Interviewer: The starting design is an antibody Fv against a MafI family immunity protein from Pseudomonadota, possibly a single domain of it.

The target sequence: MSNFDVIESLFSELAIAAGSELSESERAEIQSFIDVGEYGVALETAVDIYAEEKKIPSAEVVTLIEKLALEMSMEPESVLRRFAA

The starting design: VH: DVQLQESGPSLVKPSQTLSLTCSVTGDSVSSGWWSWIRKFPGNRLEYMGYVNSDGKTKYNPSLKSRISITRDTSKNQYYLDLNSVTTEDTATYYCANYLLDYWGQGTLVTVSA VL: DIVLTQSPATLSVTPGNSVSLSCRASQSIRFFLHWYQQKSHESPRLLIKYGDSLESGIPSRFRGRGRGTRFRLSINSVETEDFGMYFCQQRVGKSLTFGGGTKLEIK

Backbone model:
């Protein structure tokens, strides 16, 4: 499985885990970046939506965000800091 | 499932380099992020550092330039080198993945003259 | 960096009773606190991630709660296999750190 296939699989899991926490338009925004291969932007967008909308992510969502960061060679803490309390 | 196993000497003399190997099965060292942790007598745990999938490292500042974490992707192994050891480096050393949900069994390394 | 302070250092309990272990962070770590168990002669085992999320395969008698700087691990009706060390852990500071541990022992 290519690195891009792994990343896209993790994004699919993230969409399921996030479920109703994200609106249809929010999910579409994230997907639009995935569709054009802008995976870093897609991940940052997902985290920014949670932070900006004051949403509390489930542990499963946070774990998938960490795994996505690792697959993109990004330190998970740098991505997770975008969750403004 | 991912399995990790530490190997190396159980006794090291002061001022020498402590060198350990972690053998990984069920996952590729080249695609993951891998850590070393140690537990001192008295049950204190210390995170030592990691090597990431690009081969880049980040170390606990308290270990500064004494620590080196490297990998050999062809053997599916990664390594800890800790230079200039003293008796205060006596601990059980663990390898683990970055998220710390998979751990090796640990290996006790005693630093003694 | 972020210091995690666990209390009490030792907790003696008769099996069947319930206990609560404390972990305090020197500054807010929001919900990014994890709990580990380490029994004698074993490696650490992840129990709870992100303050309150029970790891797969961990008995439901374990419960985590807390946010910010104050966190607790509760064990309802302690069983004999629960004795050992418990550590909290965070990785949102400059370095990943563990708490000093709480030893859970038979009374």
């Amino acid at each position: 499985m290519s690195n891009f296939d792994v990343i896209e699989s993790l994004f699919s899991e993230l969409a399921i885990a996030a479920g109703s926490e994200l609106s249809e338009s929010e999910r579409a925004e994230i997907q639009s970046f995935i569709d054009v291969g802008e995976y870093g932007v897609a991940l940052e967008t997902a985290v920014d939506i949670y932070a900006e909308e004051k949403k509390i992510p489930s542990a499963e969502v946070v774990t998938l965000i960490e795994k996505l960061a690792l697959e993109m060679s990004m330190e998970p803490e740098s991505v997770l800091r975008r969750f403004a309390a | 499932d991912v399995q990790l196993q530490e190997s190396g000497p159980s006794l090291v003399k002061p001022s020498q380099t402590l060198s350990l190997t972690c053998s990984v099965t069920g996952d590729s060292v080249s695609s993951g992020w891998w850590s070393w942790i140690r537990k001192f007598p008295g049950n204190r745990l210390e995170y030592m550092g990691y090597v990431n999938s690009d081969g880049k490292t980040k170390y606990n500042p308290s270990l500064k330039s004494r620590i080196s974490i490297t990998r050999d992707t062809s053997k599916n192994q990664y390594y800890l080198d800790l230079n200039s050891v003293t008796t205060e480096d006596t601990a059980t050393y663990y390898c683990a993945n970055y998220l710390l949900d998979y751990w090796g069994q640990g290996t006790l390394v005693t630093v003694s003259a | 960096d972020i210091v995690l302070t666990q209390s009490p250092a030792t907790l003696s309990v008769t099996p069947g009773n319930s206990v609560s272990l404390s972990c305090r962070a020197s500054q807010s770590i929001r919900f990014f606190l994890h709990w580990y168990q380490q029994k004698s002669h074993e490696s650490p085992r992840l129990l709870i991630k992100y303050g309150d999320s029970l790891e797969s395969g961990i008995p439901s008698r374990f419960r985590g709660r807390g946010r910010g700087t104050r966190f607790r691990l509760s064990i309802n009706s302690v069983e004999t296999e629960d004795f050992g060390m418990y550590f909290c852990q965070q990785r949102v500071g400059k370095s990943l750190t563990f708490g000093g541990g709480t030893k859970l022992e038979i009374k």

How does the antibody sit?

Designer: It covers the target's C-terminal helices and adjoining loops. Everything here, structures and outcomes alike, comes from computation rather than measurement. Residues are numbered sequentially along each chain, not by an antibody scheme, and those without a VH or VL label belong to the target.

VH faces the stretch from E66 to E77. VH W33 lies against L70 and the loop from S73 to P76, and hydrogen bonds to the L70 backbone. Polar CDR-H2 residues reach S73 and E75, while CDR-H3 rests on L70. On the other side, CDR-L1 meets a largely nonpolar surface that includes V62, L80 and F83. VL Y50 lies along the helix from A59 to E66, and VL R91 forms a salt bridge with E66.

Interviewer: The first trial is VH Y98G, in CDR-H3. What does the tyrosine do, and what happens without it?

Designer: It rests against L70 and P76 and hydrogen bonds to E77. The mutation is predicted to be very harmful, and the variant has no reliable placement on the target. Glycine offers nothing to cover L70 or reach E77, and it may also loosen the loop.

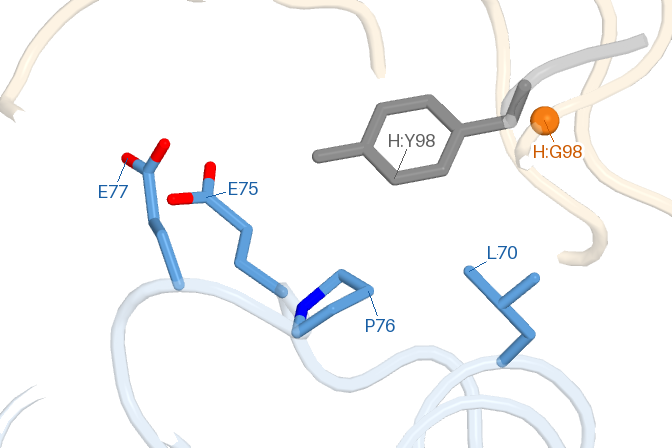
VH Y98G near the target's L70, E75, P76 and E77, with the old side chain in gray, the new residue in orange and the target in blue. Here and below, any dashes link polar atoms that lie close in one sampled model; the discussion ignores those that don't recur across predictions.

Interviewer: What about VH Y50S, in CDR-H2?

Designer: That tyrosine hydrogen bonds to E75, and replacing it is expected to hurt. How the variant docks is uncertain. Serine keeps a hydroxyl, but probably holds it too close to the backbone to reach the glutamate.

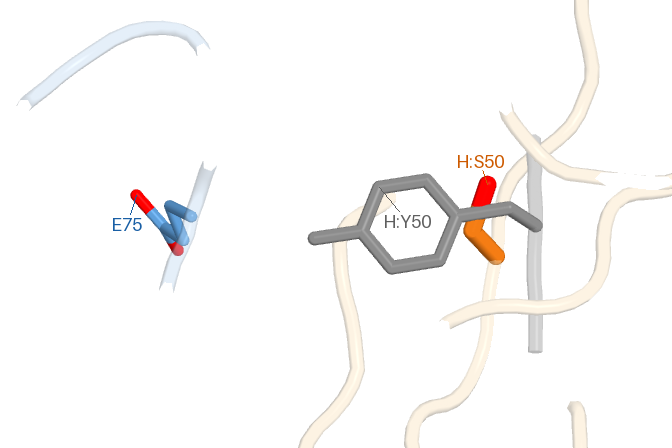
VH Y50S beside the target's E75.

Interviewer: Glutamine is longer. Can VH Y50Q stand in for the tyrosine that bonds to E75?

Designer: It is predicted to be deleterious as well, again without a trustworthy arrangement of the complex. An amide can donate a hydrogen bond, so I infer that the reach and rigidity of the ring matter too.

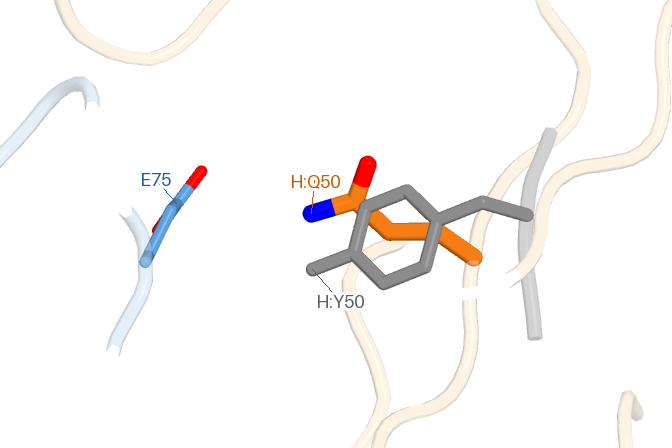
VH Y50Q and the target's E75.

Interviewer: How does VH Y98E fare, in place of the tyrosine touching L70, P76 and E77?

Designer: It is expected to hurt badly. The modelled binding mode is too uncertain to give contacts, but a carboxylate here would sit near E75 and E77, where repulsion is likely.

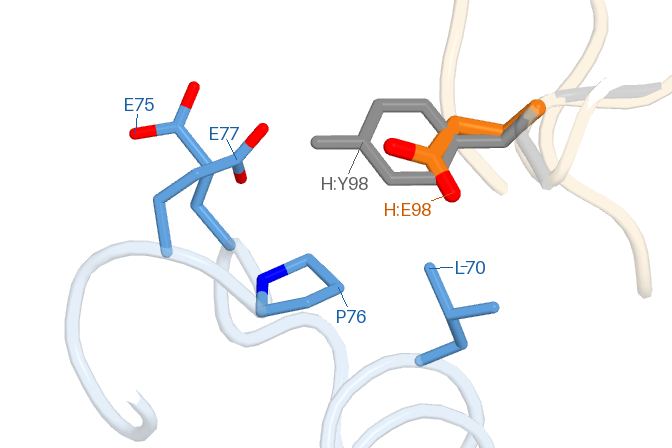
VH Y98E laid onto the earlier design's pose, with the target's L70, E75, P76 and E77.

Interviewer: VL K49M changes a framework residue. Does that lysine touch the target?

Designer: Yes, it hydrogen bonds to T63. The mutation is predicted to be neutral. Methionine only grazes T63, while elsewhere VH K58 gains a salt bridge with E77 and VL V92 settles against L80. Either the lysine's bond is worth little or those gains offset it. With no clear advantage, the mutation is not carried forward.

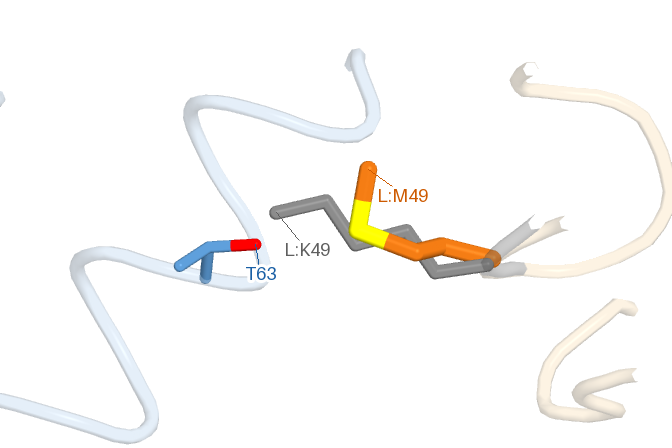
VL K49M next to the target's T63.

Interviewer: Then comes VL F32Y, in CDR-L1. What does an added hydroxyl do?

Designer: The phenylalanine sits against V62 and L80, and the change is predicted to be harmful. No dependable pose emerges. Plausibly this nonpolar spot has neither room nor a bonding partner for the hydroxyl.

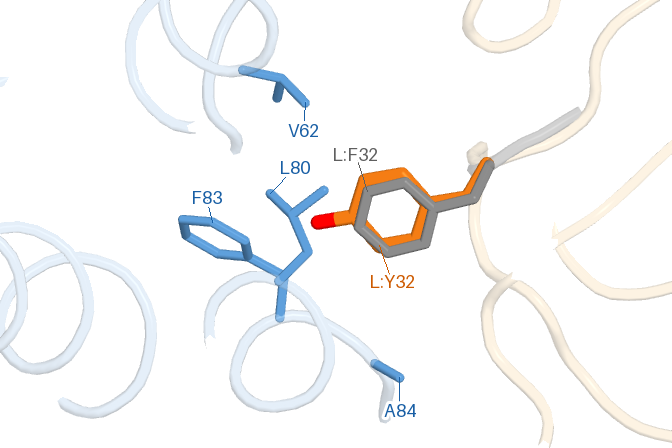
VL F32Y among the target's V62, L80, F83 and A84.

Interviewer: And VH L99H, in CDR-H3?

Designer: The leucine leans on E66 and L70. Histidine there is expected to hurt, and it leaves the antibody's position in doubt. A flat, polar ring may fit against L70 less well than a branched hydrocarbon does.

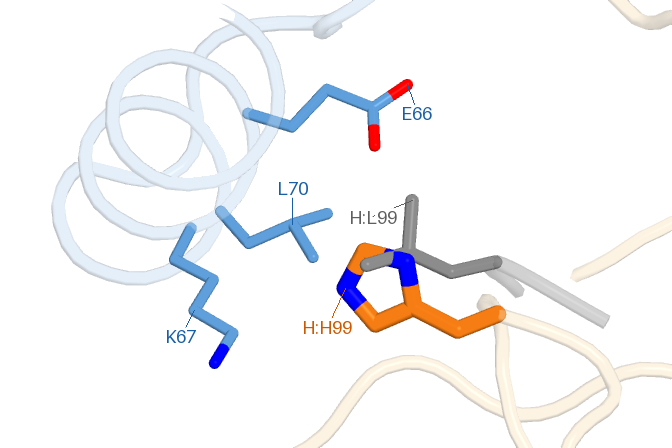
VH L99H with the target's E66, K67 and L70.

Interviewer: VL F32L goes back to the phenylalanine that contacts V62 and L80. What is the verdict?

Designer: This mutation is predicted to be helpful, and the variant becomes the current lead. Leucine keeps the contact with L80 and gives up the one with V62, so added contact doesn't explain the gain. Taken with the tyrosine result, it suggests that the site prefers a compact, nonpolar side chain.

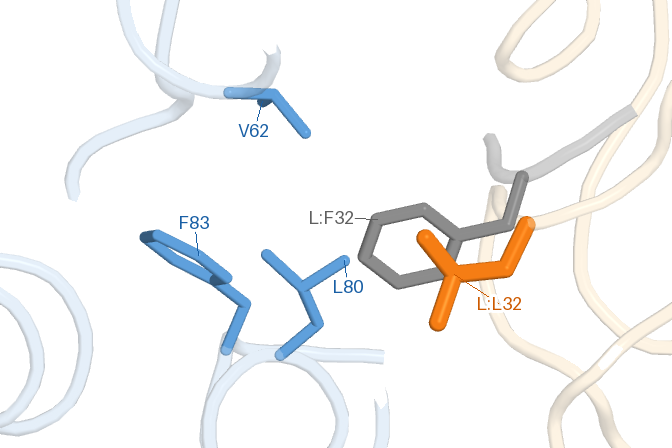
VL F32L near the target's V62, L80 and F83.

Interviewer: On that lead, the next trial is VH Y98R. How does arginine compare with the tyrosine on L70, P76 and E77?

Designer: In this background it is predicted to be strongly deleterious, and the complex cannot be modelled with confidence. A positive charge looks well suited to the nearby glutamates, but here it apparently fails to make up for the lost ring. There are no reliable contacts to say why.

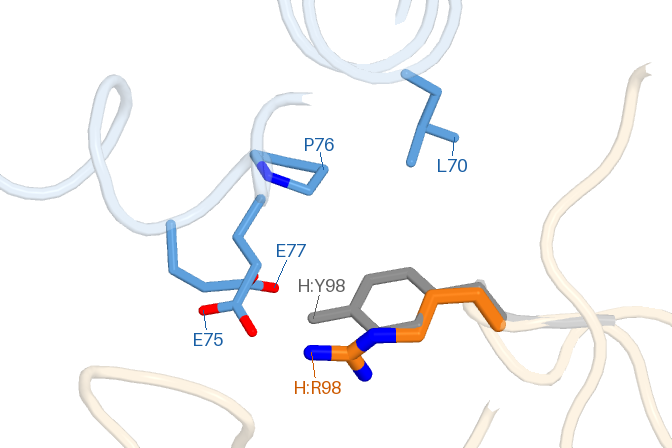
VH Y98R laid onto the earlier design's pose, alongside the target's L70, E75, P76 and E77.

Interviewer: What if the same tyrosine becomes aspartate, VH Y98D?

Designer: Trading its packing and its bond to E77 for aspartate is expected to hurt severely. The docking is again unresolved. Like glutamate, aspartate would bring negative charge to an acidic patch, and it has even less hydrocarbon to lay on L70.

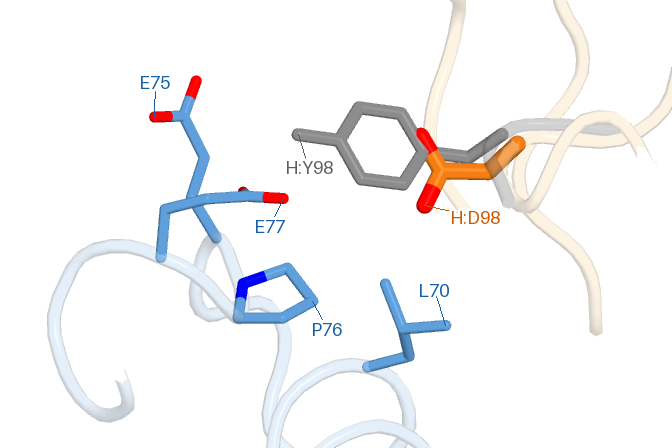
VH Y98D superimposed on the earlier design's pose, with the target's L70, E75, P76 and E77.

Interviewer: Over in CDR-L3, there is VL V92Y. What is the valine doing?

Designer: Very little, as it just brushes E77 and R81. Tyrosine is predicted to be beneficial, so the current lead now carries VL F32L/V92Y. The ring lies against R81, and the residue's backbone hydrogen bonds to that arginine. VL L96 also comes into contact with E77, although VH S53 loses its bond to S73 and VL R91 its salt bridge with E66. Aromatic rings pair well with arginine side chains, which probably outweighs those losses.

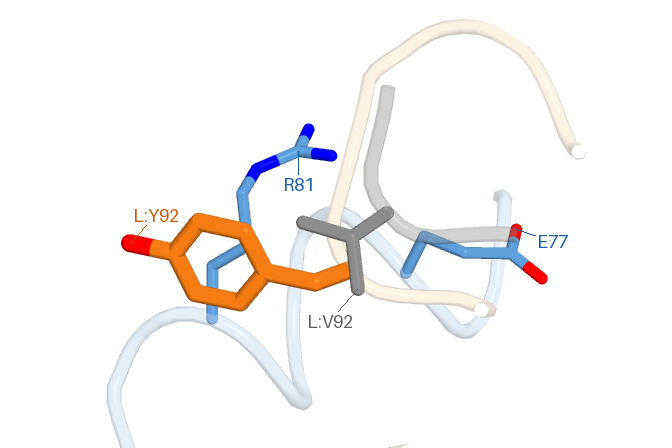
VL V92Y beside the target's E77 and R81.

Interviewer: So that tyrosine meets R81 through both ring and backbone. What happens with VL Y92Q?

Designer: The prediction is that it is very harmful. Glutamine retains the backbone bond but not the packing on R81. E77 also loses its contacts with VH Y98, VL R91 and VL L96. Bonds do appear elsewhere, from VH S53 to S73, VH K58 to E77 and VL R30 to the L80 backbone, but evidently they don't compensate. That points to the ring as the valuable part, perhaps because it also steadies the interface around E77.

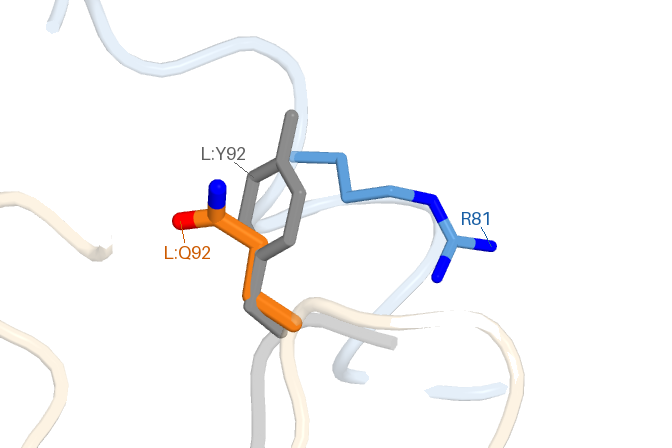
VL Y92Q and the target's R81.

Interviewer: What does VH Y50T do to the current lead?

Designer: Here the tyrosine both touches E75 and hydrogen bonds to it. Threonine is expected to hurt a great deal. It makes no lasting contact with the target, and although VH W33 gains contact with P76, VH L99 slips off E66 and VL L96 off E77. As with serine and glutamine, a polar group without the ring seems insufficient.

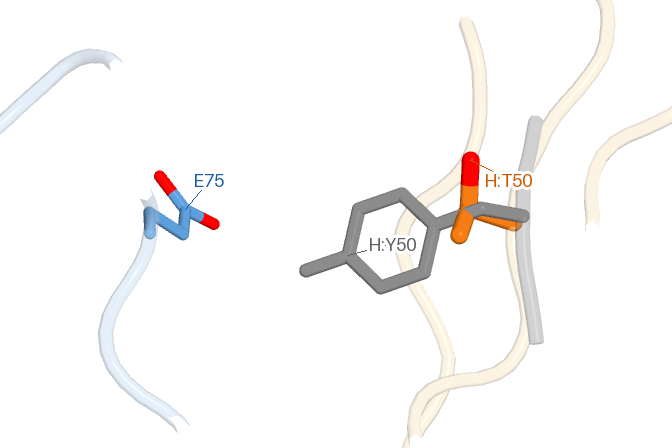
VH Y50T near the target's E75.

Interviewer: VH Y98R comes up again, now with VL Y92 present. What does it replace, and how does it fare?

Designer: The VH tyrosine lies against L70, P76 and E77 and hydrogen bonds to E77. This time arginine is predicted to be helpful, and it joins the current lead. It keeps the L70 contact and forms a salt bridge with E77, while VL R91 regains its bridge to E66.

The only difference from the earlier arginine trial is VL V92Y. My inference is that the added hold on R81 secures the complex enough for arginine to exploit the acidic patch. The same mutation can have opposite effects in two nearly identical designs.

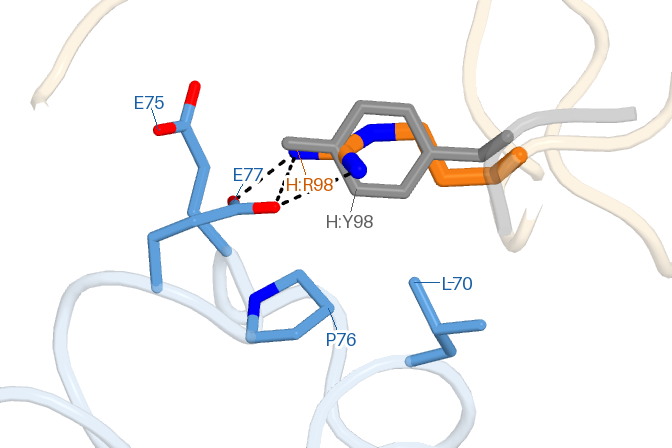
VH Y98R with the target's L70, E75, P76 and E77.

Interviewer: How about VL R30L, in CDR-L1?

Designer: In the current lead, that arginine hydrogen bonds to the F83 backbone and touches A84 and A85, at the target's C-terminus. Leucine is expected to help, and it is carried forward. The hydrogen bond goes, and the new side chain nestles against F83 and A84. These nonpolar residues likely suit a hydrocarbon better than a long, flexible, charged group.

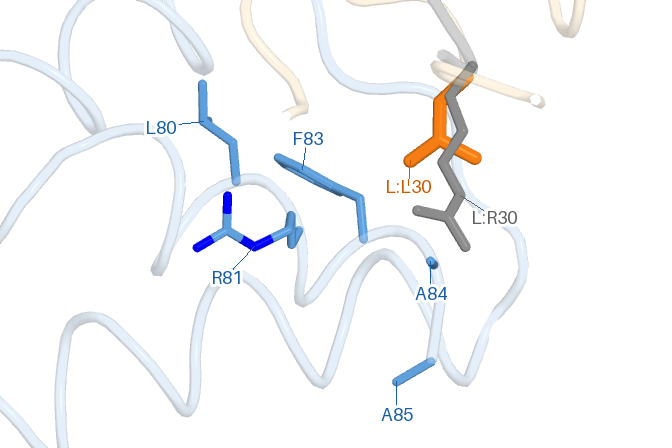
VL R30L near the target's L80, R81, F83, A84 and A85.

Interviewer: And VH R98N, on that design?

Designer: By now the arginine rests on L70 and forms salt bridges with E75 and E77. Asparagine is predicted to be deleterious. It still touches L70, and contacts appear between VH W33 and P76 and between VL R91 and E77, but the arginine's bridges are gone. A short, neutral side chain presumably cannot replace them, so arginine stays.

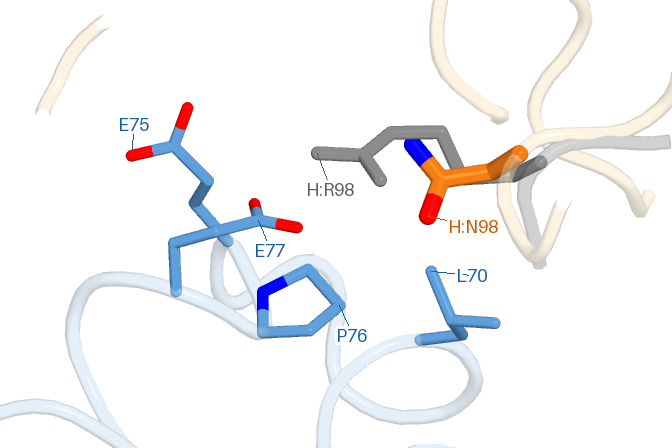
VH R98N beside the target's L70, E75, P76 and E77.

Interviewer: Which design comes out best overall?

Designer: The one combining VH Y98R with VL R30L/F32L/V92Y. It is predicted to be far better than the start, and its interface is modelled with confidence.

Its sequence: VH: DVQLQESGPSLVKPSQTLSLTCSVTGDSVSSGWWSWIRKFPGNRLEYMGYVNSDGKTKYNPSLKSRISITRDTSKNQYYLDLNSVTTEDTATYYCANRLLDYWGQGTLVTVSA VL: DIVLTQSPATLSVTPGNSVSLSCRASQSILFLLHWYQQKSHESPRLLIKYGDSLESGIPSRFRGRGRGTRFRLSINSVETEDFGMYFCQQRYGKSLTFGGGTKLEIK

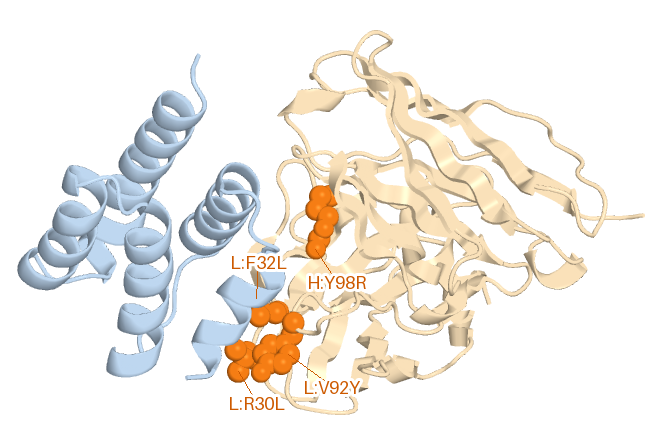
The whole final complex, with the target in pale blue, the binder in pale orange and the side chains that differ from the start as orange spheres.

Interviewer: What does this target want from a binder?

Designer: The predictions favor nonpolar contact along its helices and complementary charge at its glutamates. On VL, that means leucine at 30 against F83 and A84, leucine at 32 against L80, and tyrosine at 92 against R81. On VH, it means tyrosine at 50 to reach E75, leucine at 99 against L70, and a long side chain at 98 that touches L70 and bonds to E77. Arginine is preferred there only once VL Y92 is in place; without it, tyrosine does much better.

VH W33, VH K58, VL F31, VL Y50 and VL R91 also carry the modelled interface, though no trial tests them, while VL 49 tolerates methionine. The predictions argue against acids, glycine or asparagine at VH 98, smaller polar residues at VH 50, histidine at VH 99, tyrosine at VL 32 and glutamine at VL 92.